Scientist: The target is a winged helix-turn-helix transcriptional regulator from Streptomyces: MGDAPSGATWGRVSHALFRAGRLHRVHAGTLLRRVGLYPGQEILLMLLWDEDHRAQADLIRALALDASTVTKMLQRLEQAGFITRSPSPTDRRASVVSLTDAGQALRDQVADLWHELEQDATTLLSEEETTAVTGILGKIEEGLQQRLPGDRDTDGPPARAEGSPRVG
The starting binder is a 76-residue minibinder: DDDDDFLSDDELDLLYARYEARRAAKNGDLDALERTRRLFPALAPASSFSPARKRRSRRSFRRLFRSLRRSFRRRR

A model of the two together, with the target as the first chain:
Amino acid sequence: MGDAPSGATWGRVSHALFRAGRLHRVHAGTLLRRVGLYPGQEILLMLLWDEDHRAQADLIRALALDASTVTKMLQRLEQAGFITRSPSPTDRRASVVSLTDAGQALRDQVADLWHELEQDATTLLSEEETTAVTGILGKIEEGLQQRLPGDRDTDGPPARAEGSPRVG
Amino acid sequence: DDDDDFLSDDELDLLYARYEARRAAKNGDLDALERTRRLFPALAPASSFSPARKRRSRRSFRRLFRSLRRSFRRRR
Repeated sequence: MGDAPSGATWGRVSHALFRAGRLHRVHAGTLLRRVGLYPGQEILLMLLWDEDHRAQADLIRALALDASTVTKMLQRLEQAGFITRSPSPTDRRASVVSLTDAGQALRDQVADLWHELEQDATTLLSEEETTAVTGILGKIEEGLQQRLPGDRDTDGPPARAEGSPRVG
Repeated sequence: DDDDDFLSDDELDLLYARYEARRAAKNGDLDALERTRRLFPALAPASSFSPARKRRSRRSFRRLFRSLRRSFRRRR
């Protein structure tokens, strides 16, 4: 009787997903701040580590965030000395974003942080458990993705909207 | 200012999903790429199919496509 006294609570898996996911994000942010980065900035830098000297408009498109948000991220990275911005030689109204030496050096530091994040997250798991949990989480993801409205053939035209038919 | 640089949870999710998709593509991991794009349909690069690709990035695209092709041939 004390097991379900007062209404709906999440099941065990739902609670575990929430807590593990939030802790993972919090920990990743803590590690990033060690090298002077805020969450999200490292993703922008990864675009530049893959291909330096990119137009600011291309970065905004690639990140799929509001242009003002990306512009503020760039301003903070420039202020911190990790990037520079300069006019494009072919379009003086366009900005080209480039890594500084310090921004280049962050590549290895962030890679080390992500390795540390993985080790910290799995420190209590055997290698076999790490492989298994990855597969289990993938199955959970696939099952939930099948419930999305646009992913299933069951989203075909309704036969004749009967509301809530009850057949008795 | 920390508030000015904070992204919402949704914005962070999208950014990390883009990173995952780029990494999966570079590694030729087509299953991971498909899983990520199904979670975030906005990652589908329909608008990046433009002719501008021909003018600016033919070298980078060749490396990417080679990586994807090798992943296809790894397993029967």
Where does the binder sit?

Colleague: Mostly along its helix 1 and the loop before it. The binder's D5, D9 and D13 pair with the target's R76, R22 and R25, while its L7, L12, L15 and Y19 cover the target's L65, P39, I43 and M46. Both the complexes and the rankings come from computer models, not from measurements, so whether any design binds is unknown.

Scientist: The first step has four replacements: D1E, Y16R, R22V and R56Y. On helix 1, Y16 hydrogen-bonds to the target's E42 and covers I43, and R22 lies on L47 and pairs with D50. D1 and R56 touch nothing steadily. What happens?

Colleague: The variant ranks worse, so the start remains the running best. The model settles on no reliable pose, leaving no new contacts to read. Losing R22's charge, which pairs with D50, may contribute, but the four replacements can't be separated.

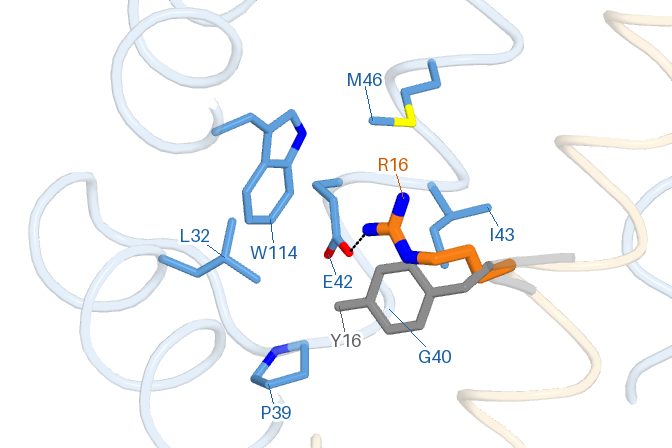
Close-up of Y16R, with the old side chain gray, the new one orange and target residues including E42, I43 and M46 blue. Each close-up shows one of several predicted models, with close polar atoms joined by dashes; the description keeps to bonds found in a majority of the models.

Scientist: Next come L7F, L15W, Y16F and R18Y, made on the start. L7 touches the target's L65 and M73; L15 sits among G40, I43, L63 and L65; Y16 is as before; R18 hydrogen-bonds to the backbone of A62. Do larger aromatics help?

Colleague: Predicted binding is essentially unchanged, and the replacements are not kept. The binder adopts a different pose, in which W15 meets L32, L37, M46 and W114, F16 meets H24, A28, W114 and L117, F7 reaches L32 and L37, and Y18 lies on M46 and W49. The new nonpolar contacts may offset the lost polar ones.

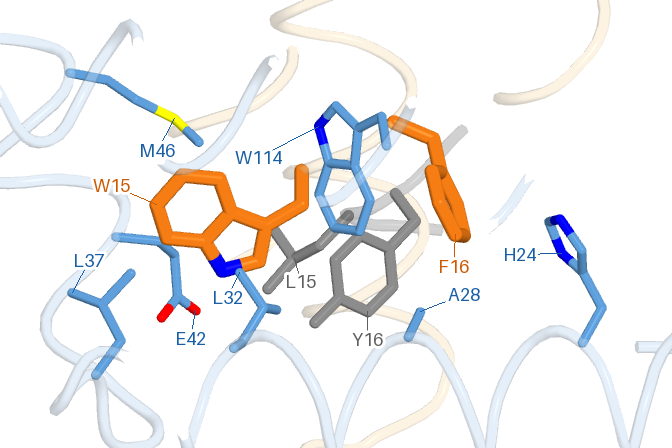
Close-up of L15W and Y16F, with the old binder laid onto the new pose, near the target's L32, E42, M46 and W114.

Scientist: The next step is D9E with S57Q. D9, on helix 1, forms salt bridges with the target's R22 and R25; S57, on helix 3, has no steady contact.

Colleague: It scores level with the running best, which stays put. E9 keeps both salt bridges, as expected when the negative charge is retained. Q57 still touches nothing, though the pose shifts and the binder's R38 gains a salt bridge with D151.

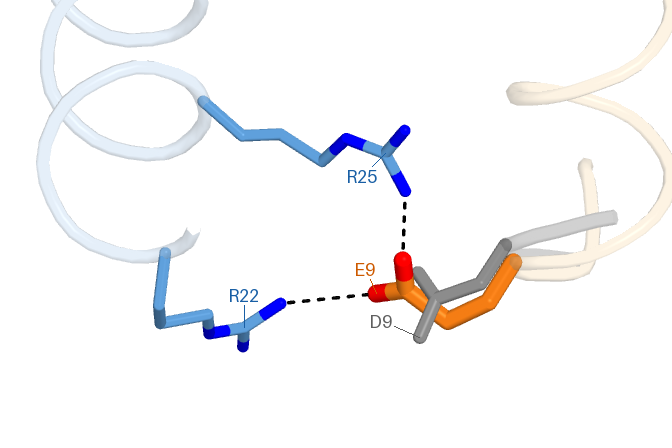
Close-up of D9E beside the target's R22 and R25.

Scientist: Now Y19H and P41F. Y19 is on helix 1, against the target's I43, M46 and W114, while P41 on helix 2 has no steady partner. Is trading a large aromatic for a smaller, more polar ring affordable here?

Colleague: This pair is computed to be favorable, and both replacements enter the running best. The contacts don't explain why: H19 keeps only I43, F41 gains D153, and after a shift in pose L12 loses R25 and R18 loses A62 and L63. Credit can't be divided between the two.

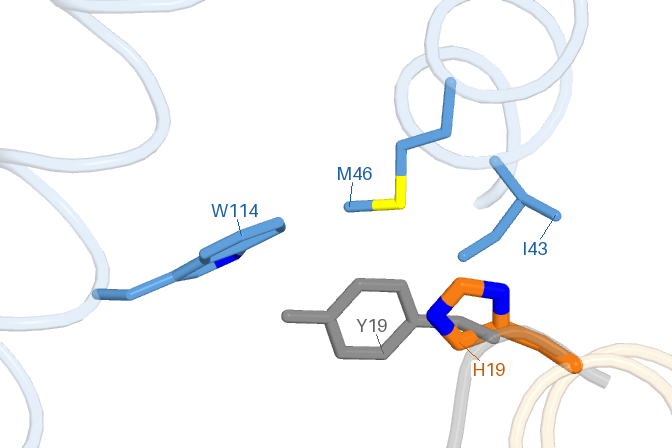
Close-up of Y19H near the target's I43, M46 and W114.

Scientist: On that new running best, the step is L7K, R37F, R53A and S60N. L7 now rests on the target's L65 alone. R37 comes near D151 and D153, R53 near D66 and S60 near A64, all only lightly.

Colleague: The modelled interaction gets much weaker, and the running best stands. No trustworthy pose emerges, so the new side chains can't be placed. One plausible factor is that lysine brings a charge to a spot where leucine met the nonpolar L65, but three other replacements came with it.

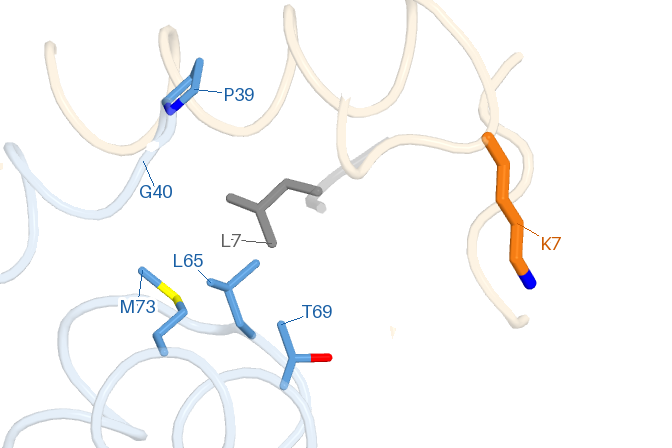
Close-up of L7K, with the variant laid onto the earlier design's pose, near the target's L65, T69 and M73.

Scientist: Then L12F, H19Y, R38Q and R55Q. L12 covers the target's P39 and H19 touches I43. R38, on helix 2, hydrogen-bonds to the backbone of Q145 and forms a salt bridge with D151. R55 is idle.

Colleague: This one ranks far worse, and nothing is carried forward. F12 actually gains G40 and I43, and Y19 recovers M46. But Q38 keeps only a hydrogen bond to Q145, and elsewhere L7 loses L65, D9 loses R22 and Y16 loses its hydrogen bond to E42. Neutral glutamine can't replace the salt bridge to D151, which is probably part of the cost.

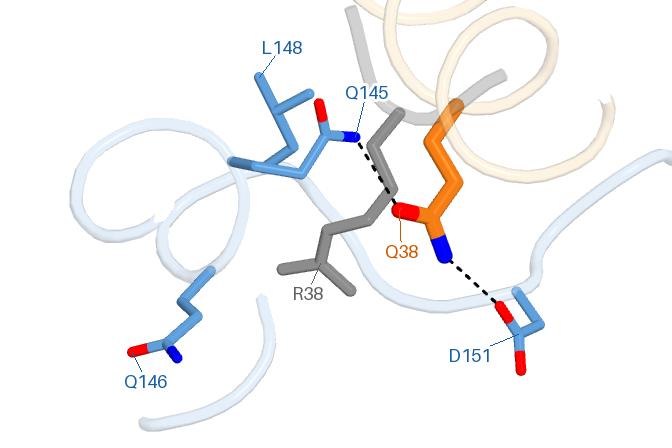
Close-up of R38Q near the target's Q145, L148 and D151.

Scientist: The next replacements are D4G, F6D, S57Q and R63Y. F6, in the leading loop, lies on the target's Y38; the other three positions have no steady contact. Can an aspartate do more than a phenylalanine there?

Colleague: Predicted binding is improved, and all four join the running best. D6 forms a salt bridge with R76, neighboring D5 gains one with K72, and Q57 now hydrogen-bonds to the backbone of A64. G4 and Y63 touch nothing. Added negative charge facing the basic K72 and R76 is a likely contributor, though the bundle hides each share.

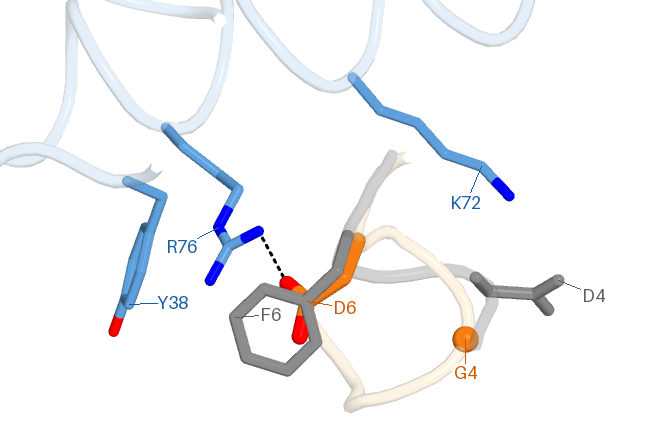
Close-up of F6D and D4G near the target's Y38, K72 and R76.

Scientist: E11R and H19N follow. E11, on helix 1, touches the target's L65, and H19 now touches both I43 and M46. With the target's D66 nearby, arginine sounds reasonable.

Colleague: Even so, the pair scores below the running best, which is unchanged. R11 does form a salt bridge with D66 and keeps L65, while N19 loses M46. The pose shifts, D5 no longer lies on K72, and R22 trades its hydrogen bond to the backbone of A62 for a salt bridge with D50. The shorter asparagine may cover the nonpolar patch less well, but the contacts are too mixed to settle it.

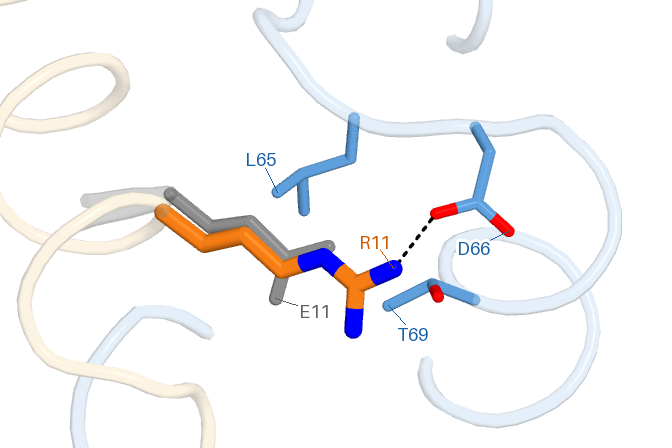
Close-up of E11R near the target's L65, D66 and T69.

Scientist: What about D1Q with R53W? D1 is free of the target, and R53, on helix 3, only grazes L65 and D66.

Colleague: No real change in rank, so neither is kept. W53 grazes A64 instead. The shifted pose gives L15 a contact with L65 and R38 one with L148, but D5 loses its salt bridge with K72. Position 53 looks peripheral, which would fit so small an effect.

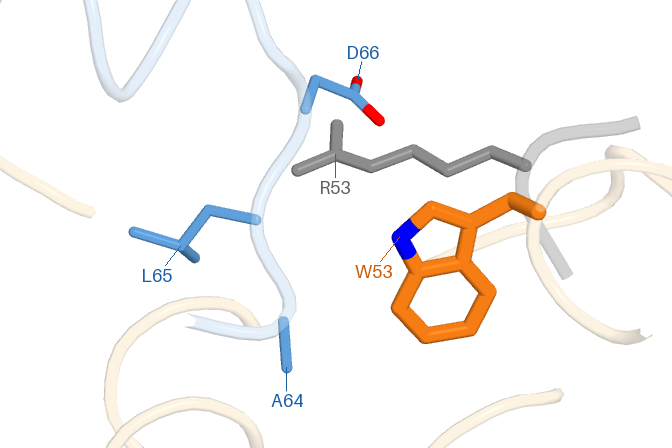
Close-up of R53W, with the old binder laid onto the new pose, near the target's A64, L65 and D66.

Scientist: Now L7F returns, this time with R59E. L7 touches the target's L65; R59 touches nothing.

Colleague: Computed to be strongly unfavorable, so the running best holds. Yet F7 touches more than leucine did: G40, L65, T69 and M73. D5 loses K72 and R18 loses its hydrogen bond to the backbone of A62, but the previous step had those losses too without dropping. The contacts leave this result unexplained.

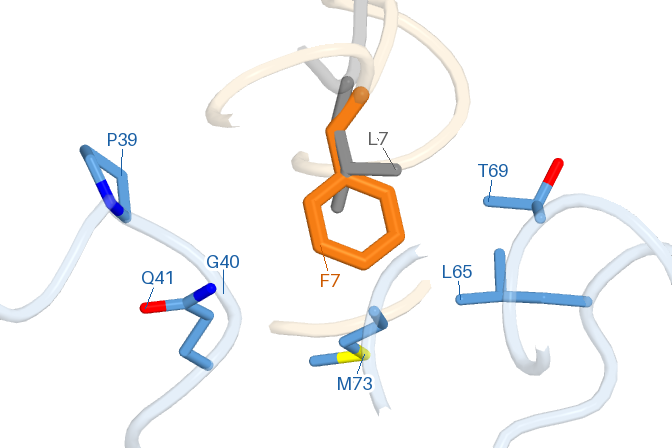
Close-up of L7F near the target's G40, L65, T69 and M73.

Scientist: F41V and R53M next. F41 no longer has a steady contact in the running best, and R53 still only skims the target's L65 and D66.

Colleague: The two designs rank about equally, and the replacements are dropped. V41 finds G150 and M53 settles on D66, while R18 loses its hydrogen bond to the backbone of A62 and R62 its salt bridge with D153. Small gains and losses may simply cancel.

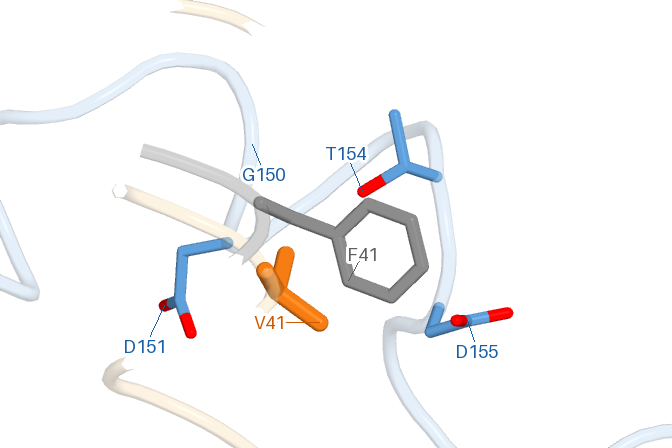
Close-up of F41V near the target's G150, D151 and T154.

Scientist: Then two on helix 1: L12A and R22H. L12 covers the target's P39, and R22 lies on L47 and A62 and hydrogen-bonds to the backbone of A62.

Colleague: Predicted binding is sharply reduced, and the running best stays. A12 and H22 both end up without a steady contact, and Y16 no longer lies on E42. Both new side chains are smaller, so lost reach is a reasonable explanation, though not one that separates the two.

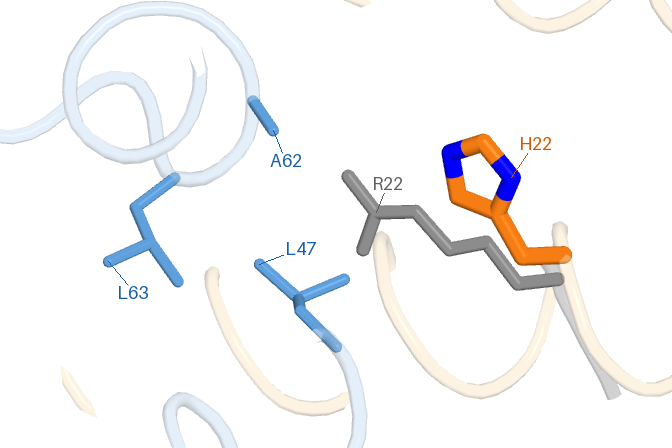
Close-up of R22H near the target's L47, A62 and L63.

Scientist: D9E comes back, now with P45A. D9 pairs with the target's R22 and R25, and P45, on helix 2, has no steady contact.

Colleague: This variant scores above the running best and takes its place. The contacts don't say why: E9 keeps only R25, A45 touches nothing, and R18 and R62 each lose a polar contact. D9E made no difference alongside S57Q, so it can't be credited alone.

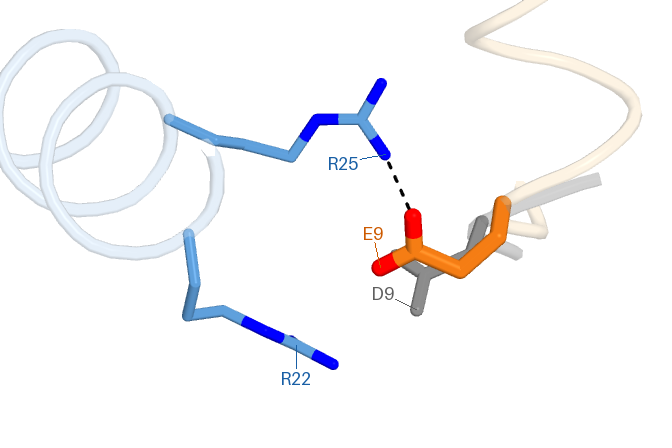
Close-up of D9E, in the later design, beside the target's R22 and R25.

Scientist: The next step is L7K with L15F. L7 rests on the target's L65, and L15 fits against G40, I43 and L63.

Colleague: Far worse, with no dependable pose, so both are discarded. Again, a charged lysine probably suits the nonpolar L65 poorly, but L15F may share the blame.

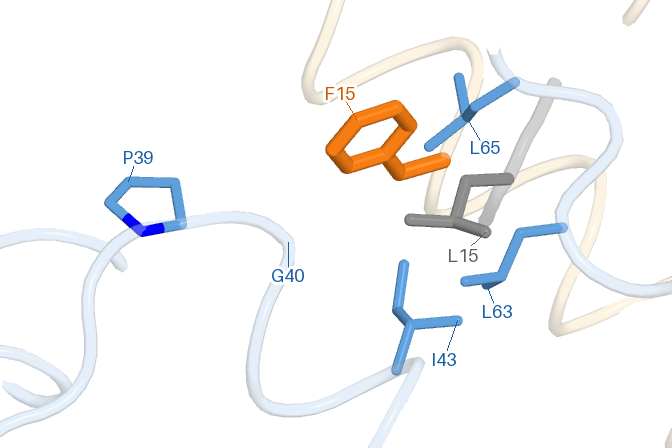
Close-up of L15F near the target's G40, I43, L63 and L65.

Scientist: And D5A with H19Q? D5 has its salt bridge with the target's K72, and H19 touches I43 and M46.

Colleague: It ranks on a par with the running best and isn't adopted. Q19 keeps both I43 and M46. A5 rests on R76 but, being uncharged, gives up the salt bridge with K72, apparently at little cost in this pairing.

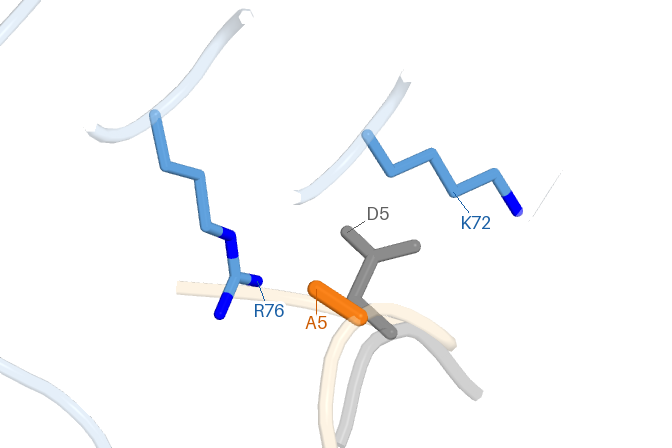
Close-up of D5A near the target's K72 and R76.

Scientist: So which design finishes on top?

Colleague: The one carrying Y19H, P41F, D4G, F6D, S57Q, R63Y, D9E and P45A, which ranks far better than the start: DDDGDDLSEDELDLLYARHEARRAAKNGDLDALERTRRLFFALAAASSFSPARKRRQRRSFRYLFRSLRRSFRRRR

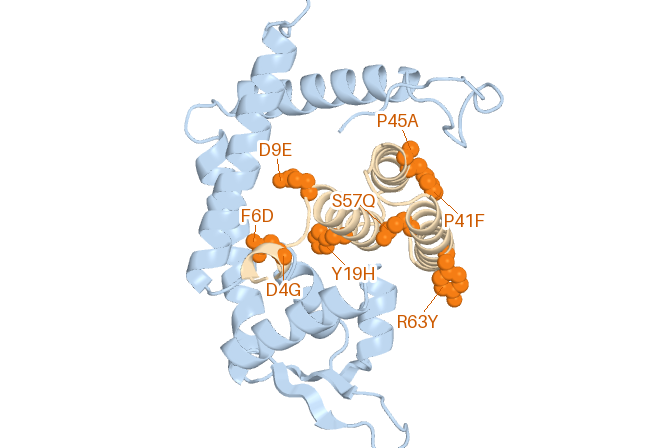
The whole final complex, target pale blue and binder pale orange, with the side chains that differ from the start as orange spheres.

Scientist: What does this target want from a binder?

Colleague: The predictions favor a nonpolar strip on the binder with charges around it. Leucines at 7, 12 and 15 cover the target's L65, P39 and I43. Lysine at 7 appears in two steps that fall far behind, and phenylalanine gives no gain there. Both replacements of L12 sit in failing bundles, so leucine is the safer choice.

Scientist: And the charges?

Colleague: Acidic side chains suit the side facing the target's R22, R25, K72 and R76. Position 9 accepts aspartate or glutamate, D6 arrives with an improvement, and D5 seems dispensable. Arginine is favored at 22, where valine and histidine both come in losing sets, and at 37 and 38, near D151 and D153, where neutral replacements do too.

Scientist: Where is there freedom, and what should be avoided?

Colleague: Position 19 takes histidine or glutamine, while asparagine and a return to tyrosine appear in weaker variants. Position 53, at the edge, tolerates tryptophan or methionine. Y16 is best kept aromatic, since arginine comes in a losing set. Avoid a charge against L65, loss of the arginines near the target's acids, and trust in contact counts alone: E11R gains a salt bridge and L7F gains packing, yet both belong to steps that rank lower. Most replacements came in groups, so these are leanings, not proofs.